# Reading nanobody substitutions against a RelE/ParE family toxin

The target is a bacterial RelE/ParE family toxin from a type II toxin-antitoxin system: MPKADPNQRPTAAKHKARRRSYRIELKPSAERDLAGLERRDLLRVARKIDGLADDPRPAGAEKLSGEDDLWRIRAGDFRIIYTIRDDVLLVLVVRVGHRREVYRKR

The starting binder is a 125-residue nanobody: EVQLVESGGGLVQPGGSLRLSCAASRFLMQLHSMYWVRQAPGKGLEWVSEISPFGGDTKYPDSVKGRFTISRDNAKNTLYLQMNSLRPEDTAVYYCAAAYEWGLEHITESDLLYRGQGTLVTVSS

In silico complex, binder last:
């Protein structure tokens, strides 16, 4: 029985796997970042964050180098920094900031 | 898919109180303007409360001001509507809804990003 399904499983299962939805959480730092945005920027950023629940690696998402398994996507002039935990279907948003200042004090 | 699930509706006598709840899944409620809207049979949607993203500001139309209180528990991703001093004209299906814009005092169905299935509130003796 061991190798009964080495690669398993099923091409049909492959296309259904793309329908998983992730829950989204914010670190306190991201909550503070978001609370400081003007309304229009918050609207644009919130739409991008919502979309990560359906696809945590959308077109334009970049995995950042380093040890933290961080990802980044853009929303206008803003950057959203997040991590993905596929094992528990979680996207954790770590920071949000203007592209010239996303790593500043905050 | 995003789900908003309302509960807490029921039959109550005039002057009574109910507390509605709305649990959200698959999106982060605190990022959105959240609304309670209601629809009486054969009528359009009527806005009855609004809470801003992150929860600082609330708004109510005059018809319910002072009687209804919207609140949100971000940790539970849950929205509430406390309804006091209920009147027969408050009878309606109440919906929890999200929109990206806030300040939508004349909200219509097309303004909503997400809406729940509704919970019926009947105020009658």
């Amino acid at each position: 029985m061991p190798k009964a399904d080495p690669n398993q499983r099923p091409t049909a299962a492959k296309h259904k796997a793309r329908r998983r939805s992730y829950r989204i959480e914010l670190k306190p730092s991201a909550e503070r970042d978001l609370a400081g945005l003007e309304r229009r920027d918050l609207l644009r950023v919130a739409r991008k964050i919502d979309g990560l629940a359906d696809d945590p690696r959308p077109a334009g998402a970049e995995k950042l180098s380093g040890e933290d398994d961080l990802w980044r996507i853009r929303a206008g002039d803003f950057r959203i920094i997040y991590t993905i935990r596929d094992d528990v279907l979680l996207v954790l948003v770590v920071r949000v900031g203007h592209r010239r200042e996303v790593y500043r004090k905050r | 898919e995003v789900q908003l699930v309302e509960s807490g509706g029921g039959l109550v006598q005039p002057g009574g109180s109910l507390r509605l709840s709305c649990a959200a899944s698959r999106f982060l409620m605190q990022l959105h303007s959240m609304y309670w809207v209601r629809q009486a049979p054969g009528k359009g949607l009527e806005w009855v409360s609004e809470i801003s993203p992150f929860g600082g500001d609330t708004k109510y139309p005059d018809s319910v001001k002072g009687r209804f209180t919207i609140s949100r528990d971000n940790a539970k991703n849950t929205l509430y509507l406390q309804m006091n001093s209920l009147r027969p004209e408050d009878t309606a299906v109440y919906y929890c809804a999200a929109a990206y814009e806030w300040g939508l005092e004349h909200i219509t169905e097309s303004d909503l990003l997400y809406r729940g299935q509704g919970t019926l509130v009947t105020v009658s003796s």

The site is mostly helical. The target offers hydrophobic surface at Leu34, Ala35, Leu42, Ala46 and Ile49, extended by strand residues Ile24 and Leu26, and charges at Glu31, Arg39, Arg47, Asp50 and Asp54.

Every structure and outcome here is a model prediction, not an experimental result. Numbering is sequential along each chain, with no antibody scheme, and residues belong to the binder unless assigned to the target. Each mutant is compared with the parent sequence, meaning the best design so far.

## 1. L28F+Y114I

With L28F+Y114I, predicted binding drops sharply. In the parent sequence, CDR1 Leu28 rests against target Leu26, while CDR3 Tyr114 grazes target Asp50. The mutant cannot be placed reliably. Phenylalanine may be too bulky beside the strand, but either substitution could be responsible.

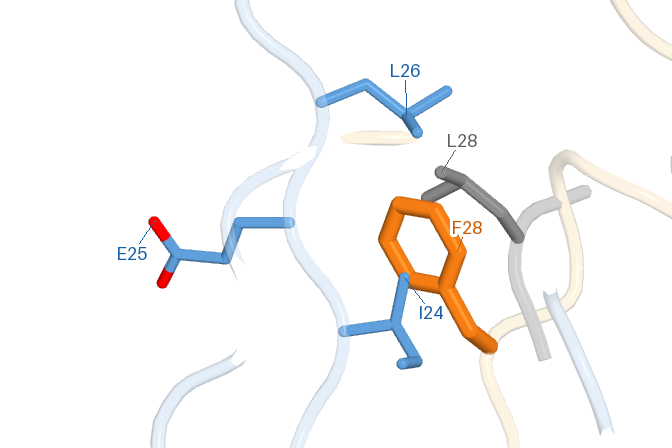
L28F beside target Ile24, Glu25 and Leu26, with the old side chain gray, the new one orange and target residues blue. Each close-up shows one of several predicted models, with close polar atoms joined by dashes; some don't hold up in repeat predictions, and the text doesn't count them.

## 2. F54L

F54L is expected to weaken the complex. Phe54 in CDR2 covers target Leu34, Ala35 and Leu42, and the mutant has no dependable binding mode. In this background, the smaller leucine may fill that hydrophobic patch less well.

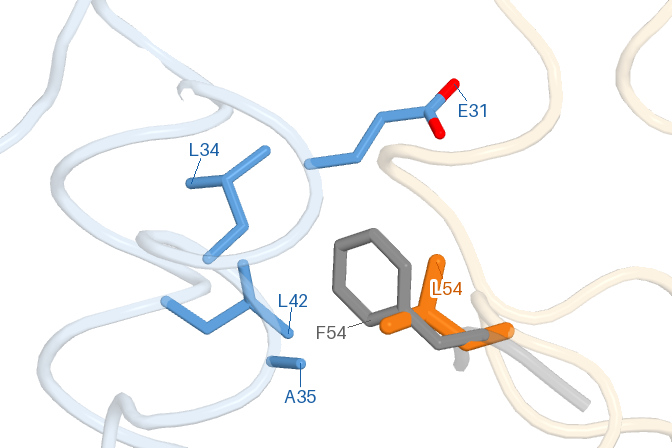
F54L with target Glu31, Leu34, Ala35 and Leu42.

## 3. Y100D+W102D

The Y100D+W102D mutant looks like a worse binder in the model. In CDR3, Tyr100 lies against target Arg47, while Trp102 meets target Arg39 through packing and a backbone hydrogen bond. Aspartates might seem natural partners for arginines, but no convincing complex emerges, perhaps because they lack the broad aromatic surfaces.

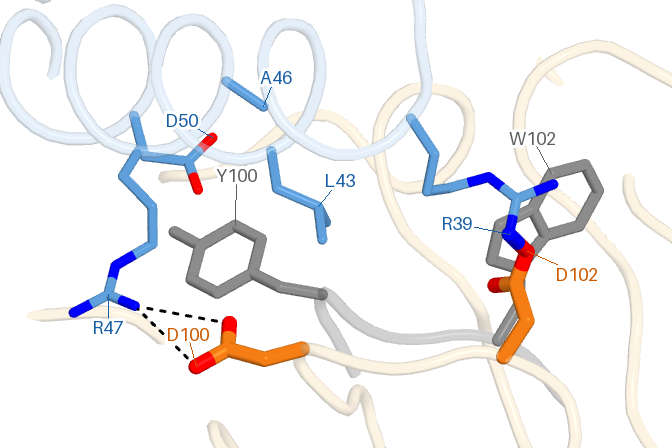
Y100D+W102D with target Arg39, Leu43 and Arg47.

## 4. Y100D

Predicted affinity falls steeply for Y100D alone. The mutant's placement is uncertain, but the loss suggests that a short carboxylate cannot replace the ring against target Arg47. The contacts do not explain why the preceding double mutant suffers less.

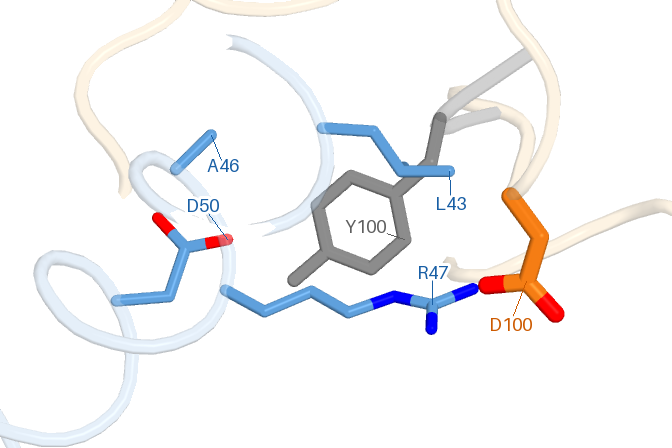
Y100D laid onto the parent pose, near target Leu43, Ala46, Arg47 and Asp50.

## 5. F27L+G103D

With F27L+G103D, modelled binding rises, and this becomes the parent sequence. CDR1 position 27 only brushes target Asp50 with either side chain, and CDR3 position 103 has no stable contact before or after. The nanobody shifts on the target, so the benefit may be indirect, and neither substitution can take sole credit.

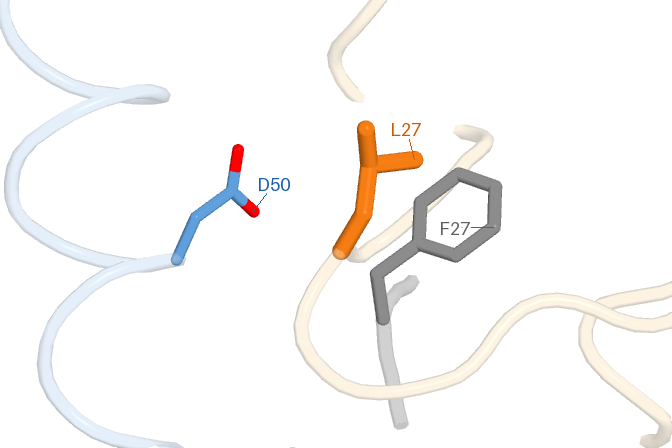
F27L beside target Asp50.

## 6. L27D+L31M

L27D+L31M is expected to weaken the complex greatly. Leu31 in CDR1 sits against target Ala46 and Ile49, Leu27 skims target Asp50, and the mutant has no trustworthy pose. Asp27 could repel that target carboxylate, or the longer, more flexible methionine could fit the helix poorly.

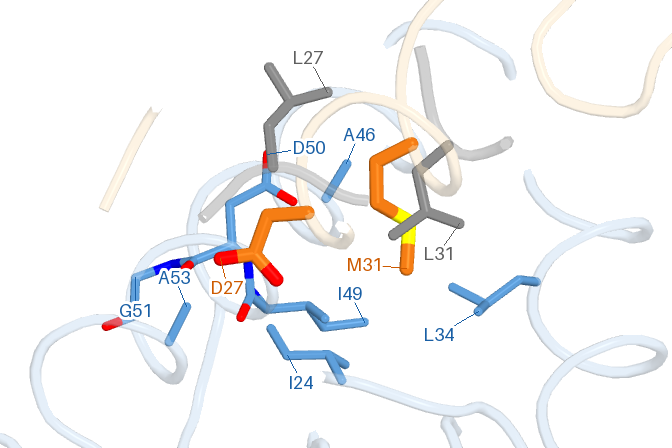
L27D+L31M laid onto the parent pose, near target Ala46, Ile49 and Asp50.

## 7. S52K+F54L

The S52K+F54L mutant looks like a better binder in the model, and both CDR2 substitutions carry forward. Leu54 keeps phenylalanine's contacts with target Leu34, Ala35 and Leu42. Ser52 lightly touches target Arg39, whereas Lys52 has no lasting partner.

F54L alone loses in mutant 2, so its effect seems to depend on context. The difference could come from Lys52, the inherited F27L+G103D, or both.

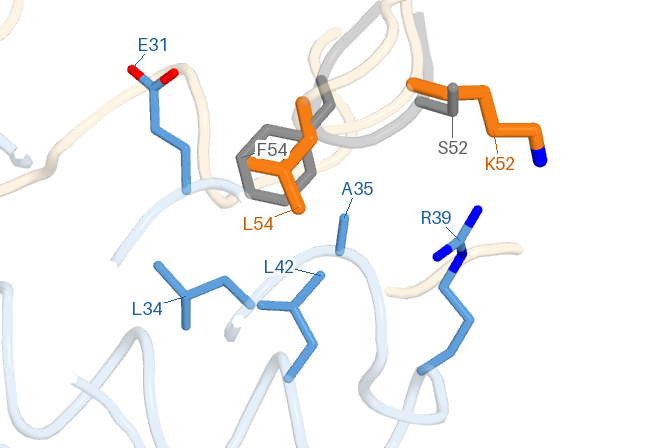
S52K+F54L with target Leu34, Ala35, Arg39 and Leu42.

## 8. H106E

Predicted affinity goes up for H106E, which joins the parent sequence. Neither histidine nor glutamate at this CDR3 position holds a contact with the target, but Leu28 gains packing against target Ile24. An indirect adjustment of the loops is plausible, though the contacts reveal no mechanism.

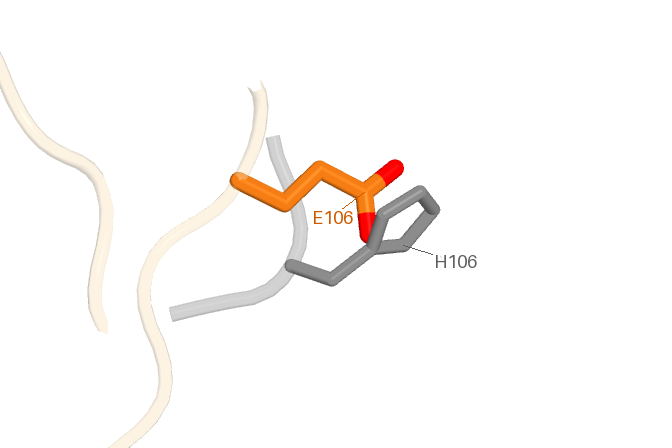
H106E, with no target residue close enough to draw.

## 9. Q30M+W102Y

With Q30M+W102Y, computed binding drops a long way. Gln30 in CDR1 hydrogen-bonds to target Glu31, whereas Met30 only grazes that residue and target Leu26. Tyr102 still leans on target Arg39 but loses tryptophan's backbone hydrogen bond and its contact with target Leu42. The binder also moves, and Leu28 comes off target Ile24. Both loops lose interactions, so the blame cannot be divided.

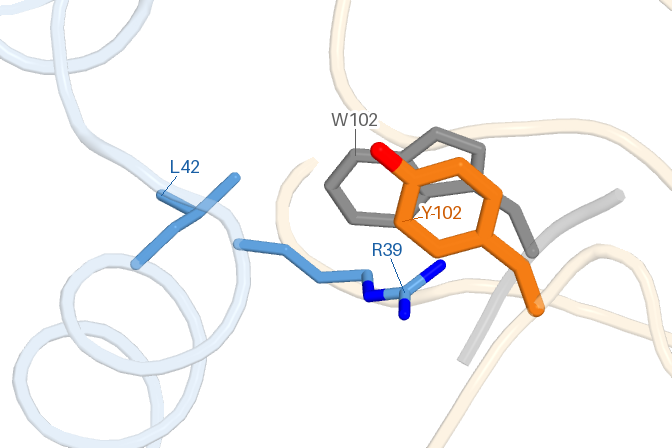
W102Y with target Arg39 and Leu42.

## 10. L27W+L54E

L27W+L54E is expected to destabilize the complex severely, and the model finds no reliable placement. Glutamate would put a charge where Leu54 meets nonpolar target Leu34, Ala35 and Leu42, probably at a desolvation cost. Tryptophan may also crowd the space where Leu27 just reaches target Asp50.

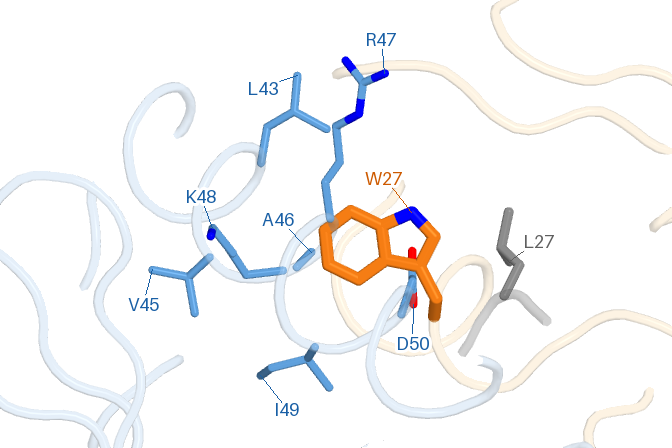
L27W laid onto the parent pose, near target Ala46, Arg47, Ile49 and Asp50.

## 11. L28V+M29L

The L28V+M29L mutant is predicted to be a better binder and becomes the parent sequence. Val28 retains the packing against target Ile24 and the backbone hydrogen bond to target Asp50, while giving up target Leu26. Position 29 makes no persistent contact either way. Lost packing hardly explains a gain, but the pair might shape CDR1 more favorably.

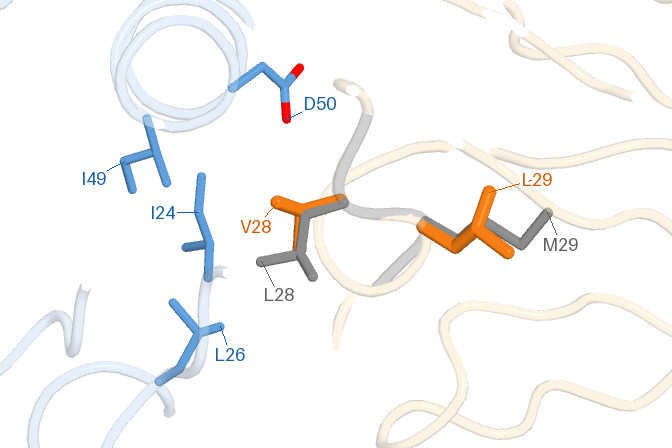
L28V+M29L with target Ile24, Leu26, Ile49 and Asp50.

## 12. V28I+L113V

Predicted affinity goes down for V28I+L113V. Ile28 keeps valine's interactions and adds packing against target Asp50. In CDR3, Leu113 brushes target Leu43 and Arg47, while Val113 reaches only the arginine. Extra bulk at 28 or reduced bulk at 113 could be the cost, and an added contact evidently guarantees nothing.

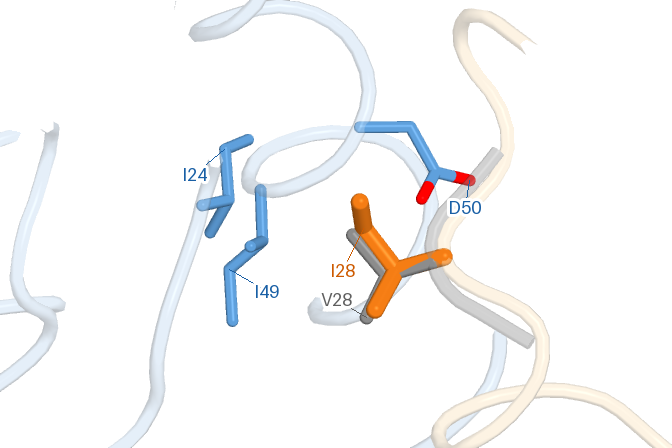
V28I with target Ile24, Ile49 and Asp50.

## 13. L31V+W102P

With L31V+W102P, modelled binding drops sharply. Leu31 spans target Leu26, Ala46 and Ile49, but the shorter valine reaches only the alanine. Pro102 loses tryptophan's hold on target Arg39 and Leu42, and its constrained backbone may reshape CDR3.

Elsewhere, Leu54 leaves target Leu42, and Lys52 approaches the like charge of target Arg39. Tyr100 gains packing against target Arg39 and a hydrogen bond to the target Arg40 backbone, apparently too little to compensate.

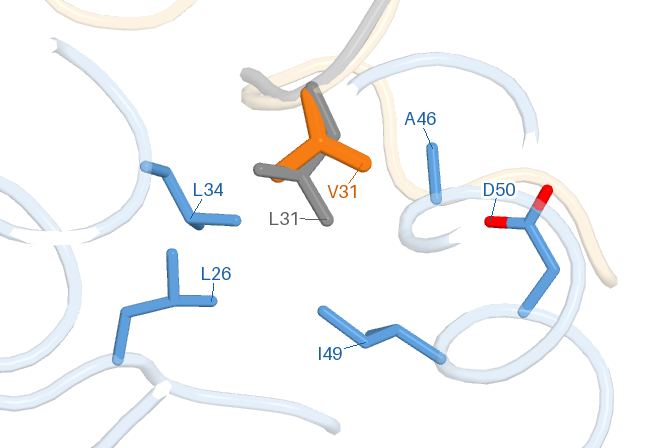
L31V with target Leu26, Ala46 and Ile49.

## 14. R26N

R26N is expected to leave binding about unchanged, so the parent sequence keeps Arg26. This CDR1 arginine packs against target Asp54 and forms a salt bridge with it, while asparagine offers a hydrogen bond instead. A neutral polar partner seems sufficient here.

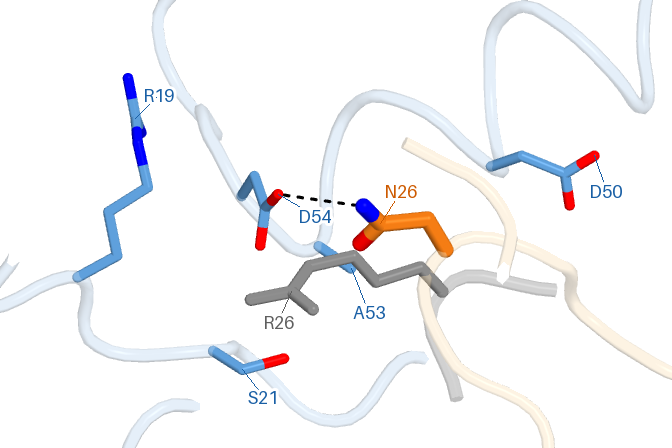
R26N with target Arg19, Ser21 and Asp54.

## 15. L27K+V28M

The L27K+V28M mutant looks like a far worse binder in the model, with no credible docked arrangement. Lysine might seem suited to target Asp50, which Leu27 grazes, but it could disturb CDR1. Methionine may also be too long for Val28's place against target Ile24.

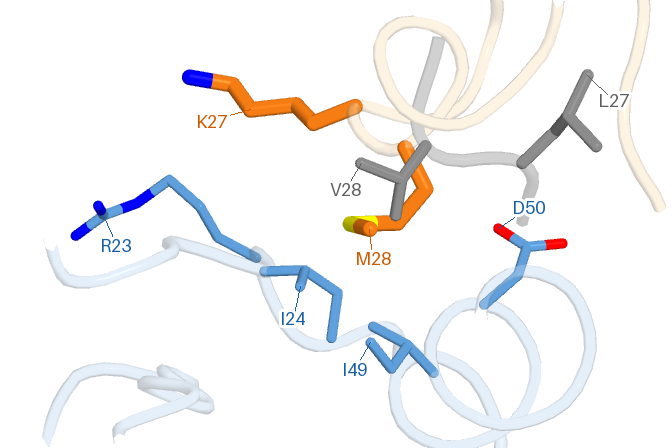
L27K+V28M with target Arg23, Ile24, Ile49 and Asp50.

## 16. E101D

Predicted affinity stays about level for E101D, and Glu101 is retained. Either acid at this CDR3 position forms a salt bridge with target Arg39, suggesting that side-chain length matters little while the charge remains.

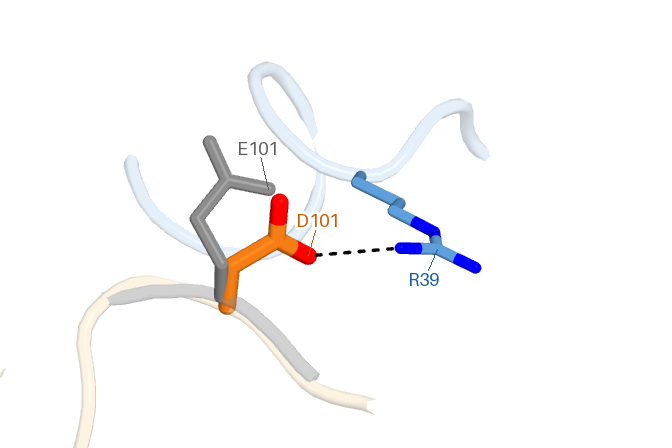
E101D beside target Arg39.

## What this target wants

The best design overall is mutant 11: EVQLVESGGGLVQPGGSLRLSCAASRLVLQLHSMYWVRQAPGKGLEWVSEIKPLGGDTKYPDSVKGRFTISRDNAKNTLYLQMNSLRPEDTAVYYCAAAYEWDLEEITESDLLYRGQGTLVTVSS

It carries F27L+L28V+M29L+S52K+F54L+G103D+H106E and is predicted to bind far better than the start.

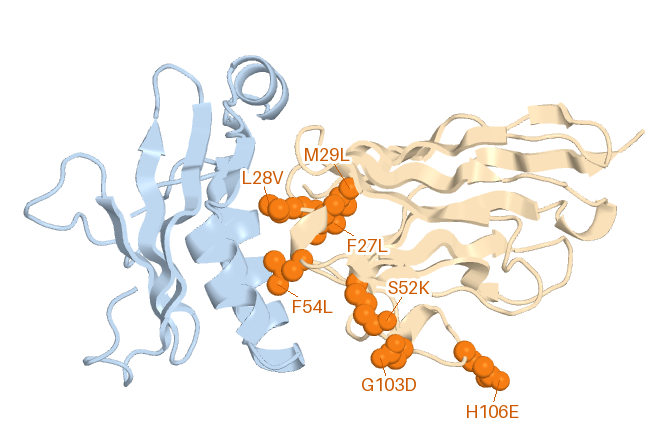
The final complex, with the target pale blue, the binder pale orange and side chains that differ from the start as orange spheres.

The predictions favor modestly sized aliphatic side chains on the hydrophobic surface: Val28 against target Ile24, Leu31 across target Leu26, Ala46 and Ile49, and Leu54 over target Leu34, Ala35 and Leu42, with Pro53 alongside. Leu54 comes out ahead only in combination with other substitutions.

Around this core, the favored design pairs Gln30 with target Glu31, His32 with target Asp50, and arginine or asparagine at 26 with target Asp54. Target Arg39 is held by Trp102, an acid at 101 and Asp103, which forms a salt bridge in the final model.

The predictions also favor tyrosine over aspartate at 100, although it is not among the final design's main contacts. More tentatively, because the evidence comes from paired substitutions, they argue against charge at 27 or 54, larger residues at 28, and replacing Gln30, Leu31 or Trp102.